An isoleucine on a β-strand marks this site on the target, an IclR family transcriptional regulator from Alphaproteobacteria. The starting design, a 63-residue minibinder, surrounded it with hydrophobic side chains, paired a short strand with the target's strand, and laid its first helix alongside.

Target sequence: MNDNVKSAARVLDILELLARSDEPMALKDLVSVLALPKSSAHALLRTLQSRGYVERDAADRYALNESMRQSAGWIGGPEAHLAAVARPVMEQLRDELEESVFLGVREARGDVKVIAKAVSRAAIRYDSDDPDPRTAYCTGMGRILLAFWDKKSTAAYLIRNRFRAHTPRTVTDPAKLRAILAKVAADGYAVVEEEYVLGGSATAAPVFGANGTVVAALNVGTVSARYPAAKPRIIAGVVRAAATISQRLGYRRAA

Starting binder sequence: MRYTLEEIRELFDTAAREVESKKGERDKIVIDPEKFRREYAGNPEALAALDALMDFRDRFRRR

Backbone model:
């Protein structure tokens, strides 16, 4: 009698088969090769897809996620890969600016999950370990992610969200927020001064994936007292660093 | 990174405002007192400013 957990073994069999296949595979072929019940194979593939291990193409064929196929450091899915690519660039930016650097991704409801940070070594610094998700409408990362989201999703966020004033400076008017997001999209960076926390200022820029969509926001969090003098340097730095991360993810901007 | 005394006072005023505005939440403006004391060891006014801020934060939080 086989002591293996059947569903676990089947997951491994699917991953190993896809790893050795030169082409994406249709469900019927996976079922045939692995001798699996069709409904079981379909359920396992959906689980693998939802966890970021497997992708389905336009012809309903399955393959390993491209990043997983290309990197031994891929364990933990696309977010782990993104953080690994970004971290050296974030550390260099933190050291150049002497300010804290954060990388955030969009959660399904539109708020922000922080997936990496490089904290400033300064004696007086911005550092946040707030639980995720972080409020999108009043953070630099959140404004980038909202500004570059599809228009329907951003509109839905602004309609359903209950806007709380985190500080007396927080913009809570949806009409003003729409105007701010339009400007962020046009400028290619976001500045938020003391709307999330008094004494903190944020400067953020978009990180593009290979397909040209924004997959993350890179943010510099700084103590507001030193921000006016440093602002142009911080904007230039975060925009350049975000572009470097984007290039390393396979993004190419047309000449 | 070296600040003038005026810049230190400005930074510390910012930190005090954070404490006053967000009772019960963790400070996001972090002050590392050991690192500050090492960096400003020859500046008694800066060290006194640090001591005053740290004492203010401790008293405010005990409320």
């Amino acid at each position: 009698m086989n002591d293996n957990v059947k569903s676990a073994a089947r997951v491994l069999d699917i991953l190993e088969l896809l790893a050795r296949s030169d082409e994406p595979m249709a469900l019927k072929d996976l079922v045939s090769v692995l001798a699996l019940p069709k409904s079981s194979a379909h359920a396992l593939l959906r689980t693998l897809q939802s966890r970021g291990y497997v992708e389905r193409d336009a012809a309903d064929r399955y393959a390993l996620n491209e990043s997983m196929r290309q990197s031994a450091g891929w364990i933990g899915g696309p977010e782990a890969h993104l953080a690994a690519v970004a971290r050296p660039v974030m550390e260099q930016l933190r050291d150049e600016l002497e300010e804290s650097v954060f990388l955030g991704v969009r959660e399904a409801r539109g708020d922000v999950k922080v997936i990496a940070k490089a904290v400033s070594r300064a004696a007086i610094r911005y550092d946040s370990d707030d639980p995720d998700p972080r409020t999108a409408y009043c953070t630099g990362m959140g404004r980038i992610l909202l500004a570059f989201w599809d228009k329907k999703s951003t509109a839905a966020y602004l309609i359903r969200n209950r806007f709380r004033a985190h500080t007396p400076r927080t913009v809570t008017d949806p009409a003003k927020l729409r105007a701010i997001l339009a400007k962020v999209a046009a400028d290619g960076y976001a500045v938020v001064e003391e709307e999330y926390v008094l004494g903190g200022s944020a400067t953020a820029a978009p990180v593009f994936g290979a397909n040209g969509t924004v997959v993350a926001a890179l943010n510099v969090g700084t103590v507001s007292a030193r921000y006016p003098a440093a602002k142009p340097r911080i904007i230039a730095g975060v925009v350049r660093a975000a572009a470097t991360i984007s290039q390393r993810l396979g993004y190419r901007r047309a000449a | 990174m070296r600040y003038t005394l005026e810049e230190i006072r400005e930074l510390f005023d910012t930190a005090a405002r954070e404490v006053e505005s967000k009772k019960g939440e963790r400070d996001k403006i972090v002050i590392d007192p050991e690192k500050f004391r090492r960096e400003y060891a020859g500046n008694p006014e800066a060290l006194a400013a640090l001591d005053a801020l740290m004492d203010f934060r401790d008293r405010f939080r005990r409320r």

Every structure and every verdict on binding here came from computation, and none from measurement.

## Mutant 1: L11Q

The binder bearing L11Q was predicted to stick to the target better than the starting design. In the first helix, leucine had packed against target I124, V223 and A225. Glutamine still reached I124 and V223 and added a hydrogen bond to target R226, although binder Y3 lost its own bond to that arginine. The position probably suits a side chain that can pack along its stem and hydrogen-bond at its tip. L11Q was carried forward.

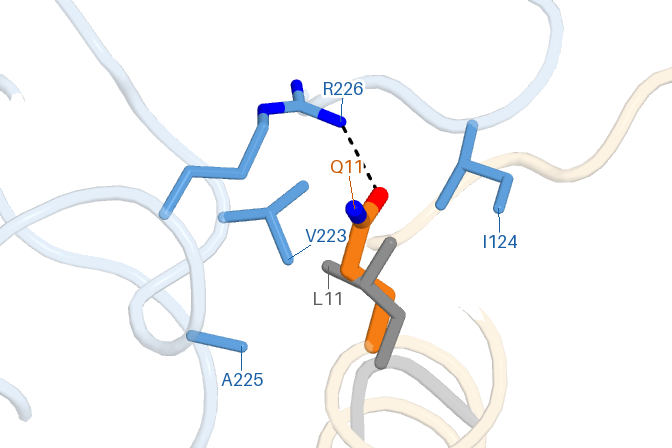
L11Q beside target I124, V223, A225 and R226, with the old side chain gray, the new one orange and target residues blue. Each close-up shows one of several predicted models, with close polar atoms joined by dashes; the text follows the consensus of the predictions, so the two can differ.

## Mutant 2: Y3E, F12Y, K28E, I29L

Combining Y3E, F12Y, K28E and I29L brought a large loss in predicted affinity. The original residues had touched target R226, I124, the stretch around D127, and G199 and V223, respectively. The mutant could not be placed reliably, so its contacts were unknown. A glutamate at binder position 28 may have been repelled by the target's acidic loop, but no single mutation could be blamed. All four were dropped.

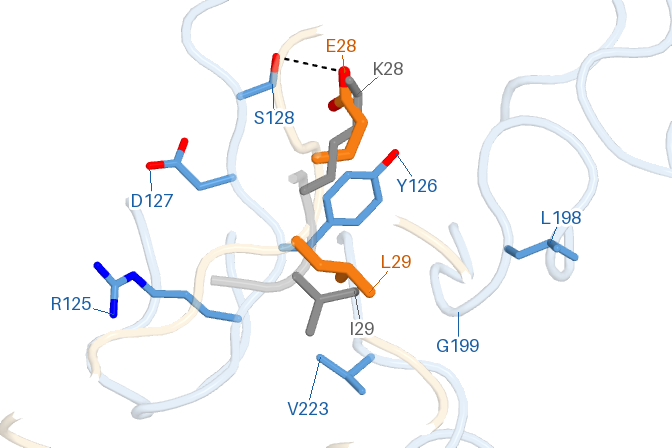
K28E and I29L with target R125, Y126, D127, S128, G199 and V223.

## Mutant 3: R2L, K22R

With R2L and K22R, the binder was modelled as likely tighter than the best design so far. Binder position 2 gave up a salt bridge to target E98 and only grazed target R226, while neighbouring M1 gained a backbone hydrogen bond to that arginine. Neither residue at position 22, in the first helix, held a steady contact. The N-terminus may have settled more favorably, but the contacts explained little. Both mutations were kept.

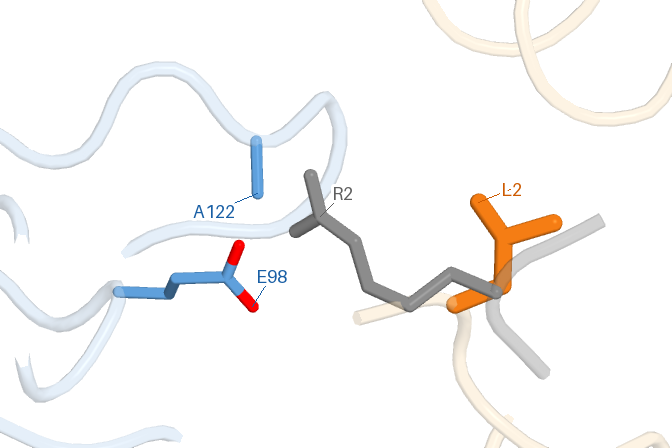
R2L with target E98 and A122.

## Mutant 4: T14Y

Against the best design so far, T14Y was predicted to bind about equally well. Threonine in the first helix had rested on target L198, and tyrosine also reached G199 and hydrogen-bonded to E194. However, binder E18 lost its contact with target L198, and binder I29 with target G200. The larger ring may have displaced as much as it added, and it was not retained.

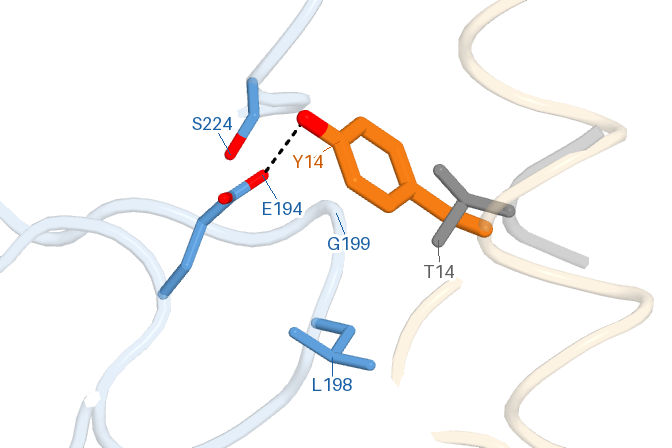
T14Y with target E194, L198, G199 and S224.

## Mutant 5: Y3V, E18Q, K28R, F36I

The binder carrying Y3V, E18Q, K28R and F36I was expected to hold the target far less well than the best design so far. The pose shifted. Binder Y3 had spanned target I124, V223 and R226, whereas valine reached only I124. Binder R28 formed a salt bridge with target D130 but came near the like charge of target R134. Binder Q18 bonded to the backbone of target L198, and I36 kept the phenylalanine's partners. Lost packing or repulsion may have outweighed the new polar bonds. The set was discarded.

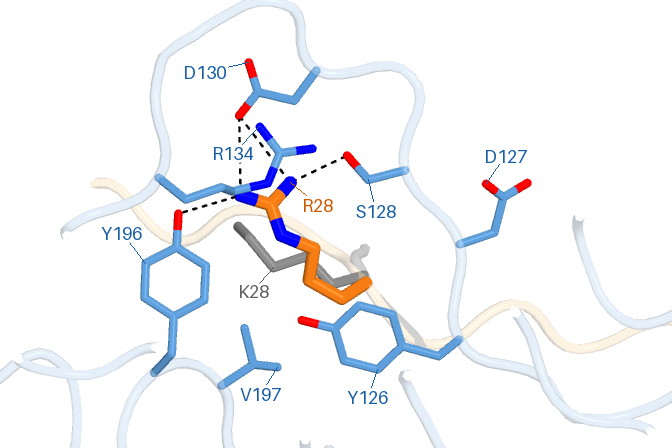
K28R with target Y126, D127, S128, D130, R134 and Y196.

## Mutant 6: Y3V, R26H, K28F, I29V

Together, Y3V, R26H, K28F and I29V caused a steep fall in predicted affinity, and none was adopted. No dependable pose emerged. The mutations removed the ring of binder Y3 and the arginine that had paired with target D129, and altered two residues around the start of the binder's strand. Phenylalanine may have been too bulky beside target Y196 and V197, though the effects could not be separated.

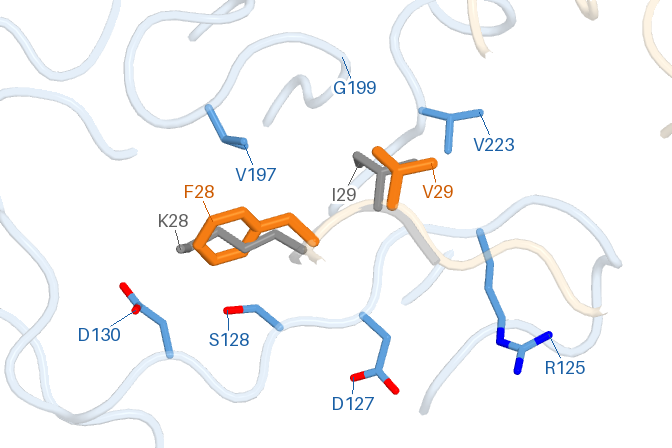
K28F and I29V with target R125, D127, D130, V197, G199 and V223.

## Mutant 7: M1I, Q11L, I29A, D32E

With M1I, Q11L, I29A and D32E, the binder was computed to be much looser than the best design so far. Restoring leucine at position 11 removed hydrogen bonds that glutamine by then made to the backbone of target G199 and A225. In the binder's strand, I29 had packed against target Y126, G199 and G200, while alanine scarcely reached the surface. Binder I1 and E32 preserved their predecessors' polar bonds, making positions 11 and 29 the likelier causes. The mutant was set aside.

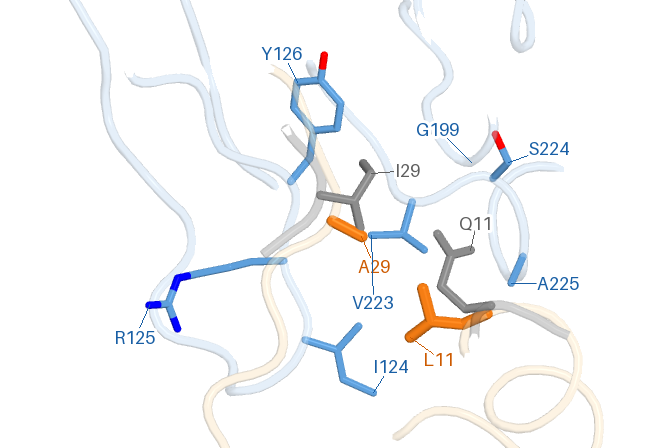
Q11L and I29A with target I124, Y126, G199, V223 and A225.

## Mutant 8: T14S, K28S, I29V, I31V

Compared with the best design so far, the mutant with T14S, K28S, I29V and I31V was predicted to bind better. Binder position 14 moved its packing from target L198 to G199 and gained a hydrogen bond to the backbone of target A225. Binder S28 kept the backbone pairing with target D127, V29 lay against target G199 and V223, and position 31 stayed marginal. Binder Q11 also regained target I124 and R226. Smaller side chains may have let helix and strand seat more closely. All four were carried forward.

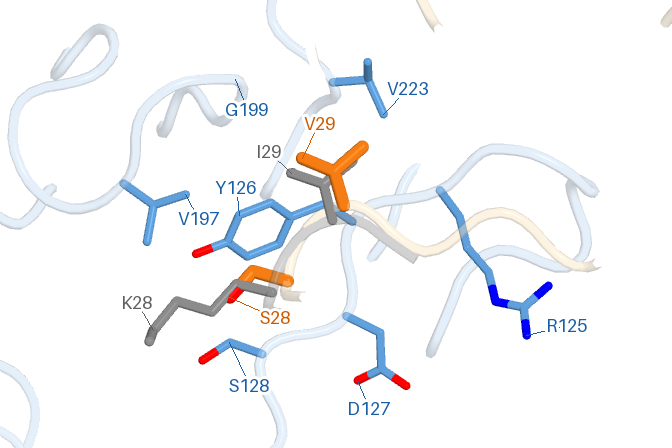
K28S and I29V with target Y126, D127, V197, G199 and V223.

## Mutant 9: M1R

The binder bearing M1R was predicted to grip the target better than the best design so far. Both methionine and arginine at the N-terminus only brushed target E98, so the contacts did not explain the gain. Longer-range attraction to that glutamate was one possibility. M1R was kept.

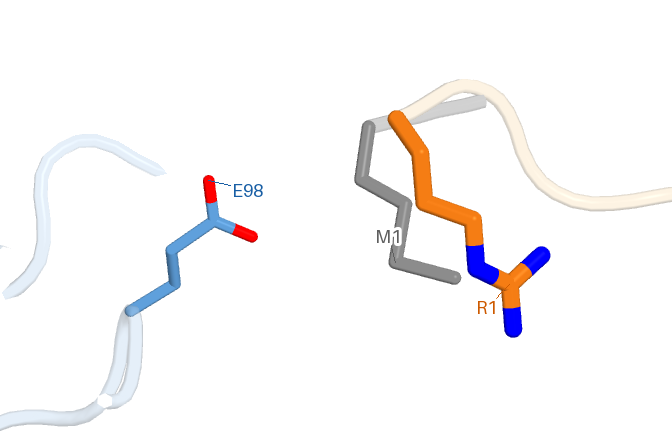
M1R with target E98.

## Mutant 10: E10A, S21Q, K23N, K35L

The combination of E10A, S21Q, K23N and K35L gave a gain in predicted affinity. In the first helix, S21 had simply leaned on target L198. The longer glutamine hydrogen-bonded to the backbone of target H166, Y196 and L198 and packed against V197 and L198. Binder positions 10 and 23 made little or no contact before or after, and position 35 kept target A123 but lost A122. An amide suits exposed loop backbone, so S21Q was the plausible contributor, though it was never tested alone. All four were retained.

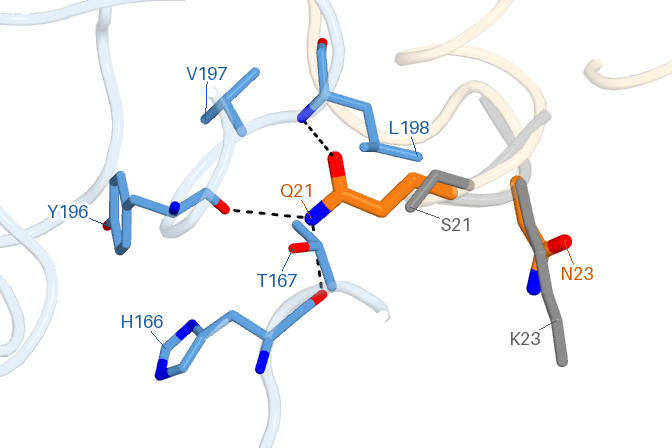
S21Q and K23N with target H166, T167, Y196, V197 and L198.

## Mutant 11: R22A, D32W, L35G, F36N

With R22A, D32W, L35G and F36N, the binder was modelled as far looser than the best design so far, and its placement was uncertain. Binder R22 and D32 had formed salt bridges with target D130 and R125, respectively. In the second helix, L35 and F36 had together covered target A123 and I124. Removing both charges and this hydrophobic cover probably undermined the interface, and glycine may also have weakened the helix. None was kept.

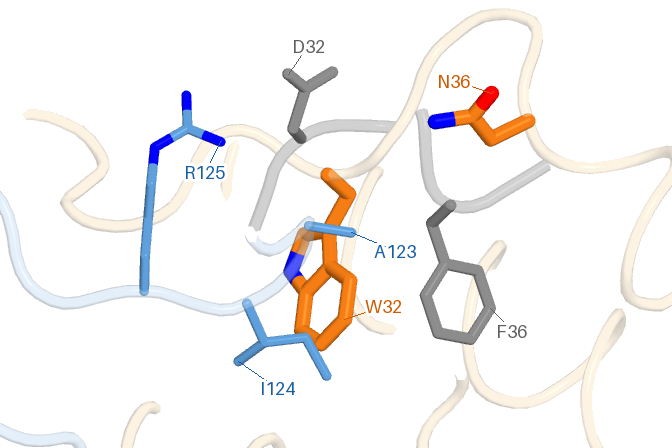
F36N and D32W, laid onto the earlier design's pose, with target A123, I124 and R125.

## Mutant 12: E18N, R22F, R26N, S28P

Relative to the best design so far, the mutant with E18N, R22F, R26N and S28P was predicted to bind worse. Both binder arginines had paired with target D130. Afterwards, F22 rested on target V197 and N26 had no stable partner. Binder P28 preserved the backbone bond to target D127, and N18 bonded to the backbone of target L198, but Q11 lost its bond to target R226. The missing salt bridges were a likely cost, and the set was dropped.

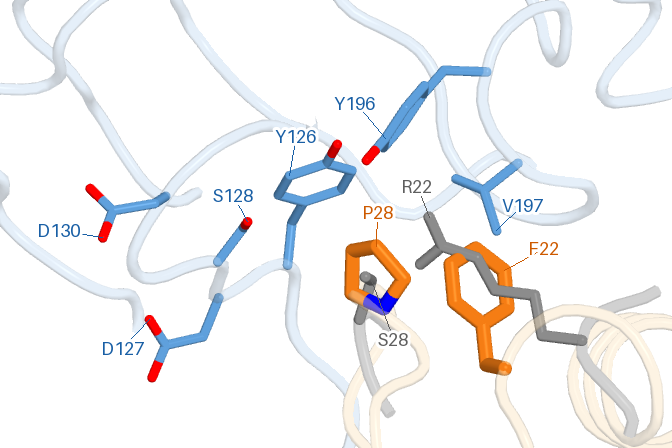
S28P and R22F with target Y126, D127, D130 and V197.

## Mutant 13: E18N, D58E

The binder carrying E18N and D58E was expected to stick about as well as the best design so far. Binder position 18 traded packing on target V197 for a hydrogen bond to the backbone of L198, while position 58 stayed out of contact. Binder R26 shifted from target D130 to the backbone of D129 and to P131. These exchanges apparently balanced, and neither mutation was adopted.

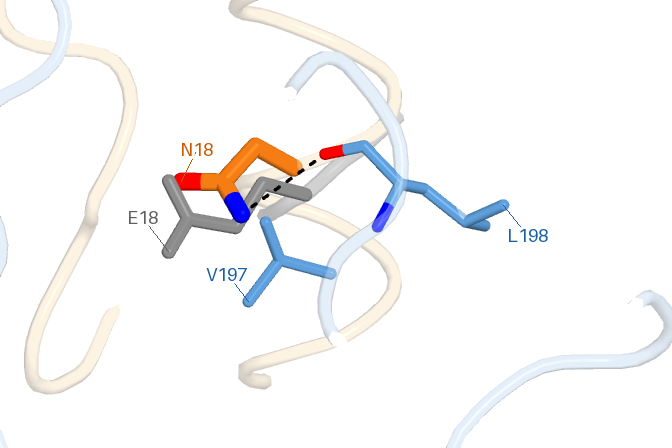
E18N with target V197 and L198.

## Mutant 14: R26N

On its own, R26N produced a loss in predicted affinity. This loop arginine had formed a salt bridge with target D130, whereas the shorter, neutral asparagine found no lasting contact. Binder R22 lost its bridge to D130 as well, suggesting that R26 helped hold this part of the binder against the acidic loop. The arginine stayed.

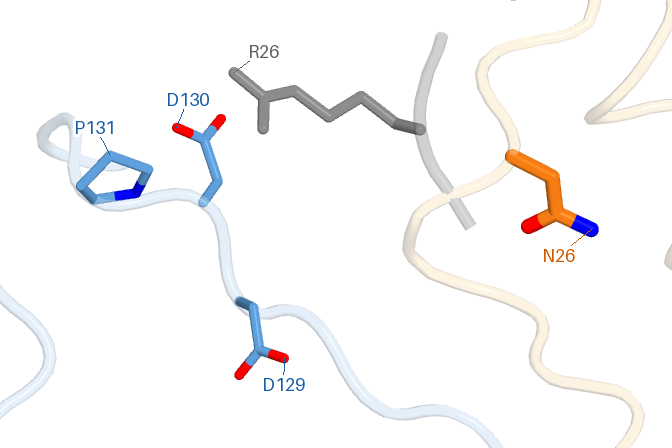
R26N with target D129, D130 and P131.

## Mutant 15: E39L

With E39L, the binder was computed to be roughly on par with the best design so far. Glutamate and leucine at this second-helix position both merely skimmed target A123, probably too distantly for added hydrophobicity to matter. The mutation was not kept.

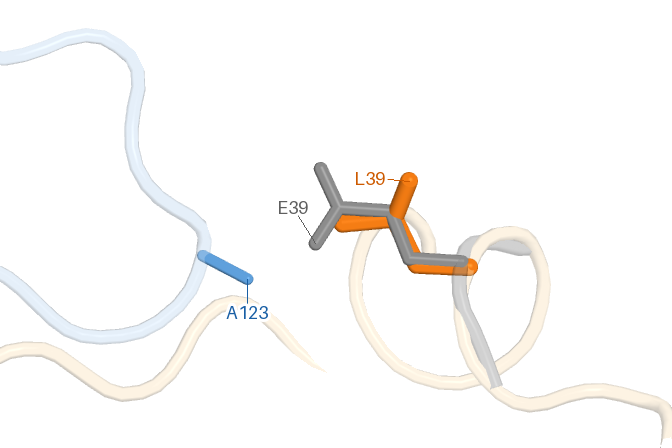
E39L with target A123.

## Mutant 16: D58E

Against the best design so far, D58E was predicted to bind about equally well. Neither acid at this third-helix position made steady contact with the target, consistent with a conservative change away from the interface. Aspartate was retained.

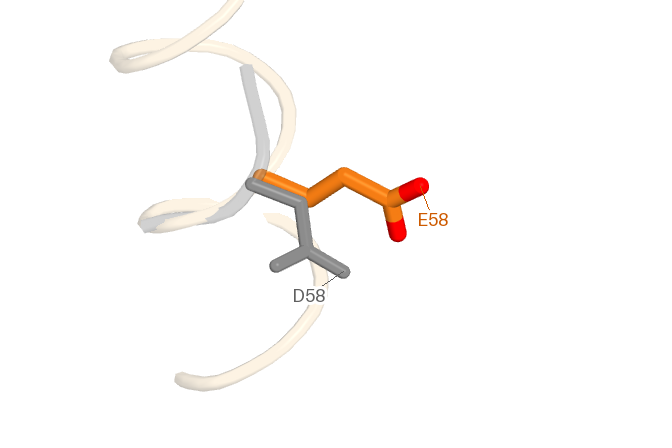
D58E, with no target residue close enough to be drawn.

## What the predictions favor

The best design overall was mutant 10, predicted to bind far better than the start. It carried M1R, R2L, E10A, L11Q, T14S, S21Q, K22R, K23N, K28S, I29V, I31V and K35L.

Final binder sequence: RLYTLEEIRAQFDSAAREVEQRNGERDSVVVDPELFRREYAGNPEALAALDALMDFRDRFRRR

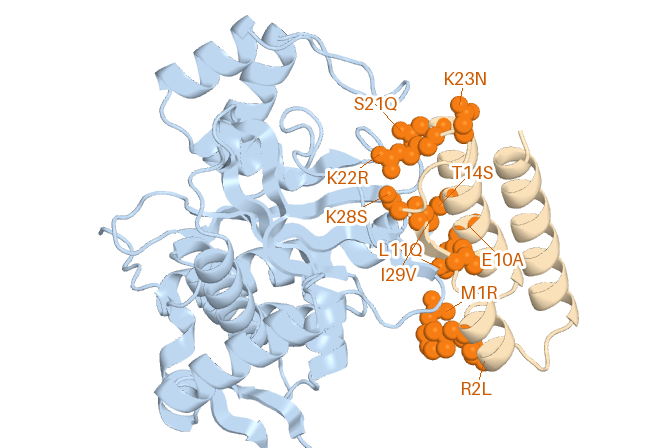
The whole final complex, with the target pale blue, the binder pale orange and side chains that differ from the start as orange spheres.

The predictions favor a binder whose backbone at positions 28, 30 and 32 pairs with target D127, R125 and A123, with binder F12 and F36 covering target I124. Serine at 28 and valine at 29 suffice along this edge. On the first helix, they favor polar side chains that both pack and hydrogen-bond: glutamine at 11 for target R226, serine at 14 for the backbone of target A225, and glutamine at 21 for the backbone around target L198. Complementary charges complete the interface, with binder R22 and R26 facing target D130, and binder D32 facing target R125. Single mutations support Q11, R26 and, without a clear structural reason, R1. The other preferences rest on grouped mutations and modelled contacts.

The predictions argue against neutralizing binder R26. Less certainly, they also disfavor replacing Y3, shrinking position 29 to alanine, putting glutamate, arginine or phenylalanine at 28, and stripping the hydrophobic side chains from 35 and 36, since each occurred only in combinations that fared far worse. The mutations tried at peripheral positions 39 and 58 offered no predicted benefit.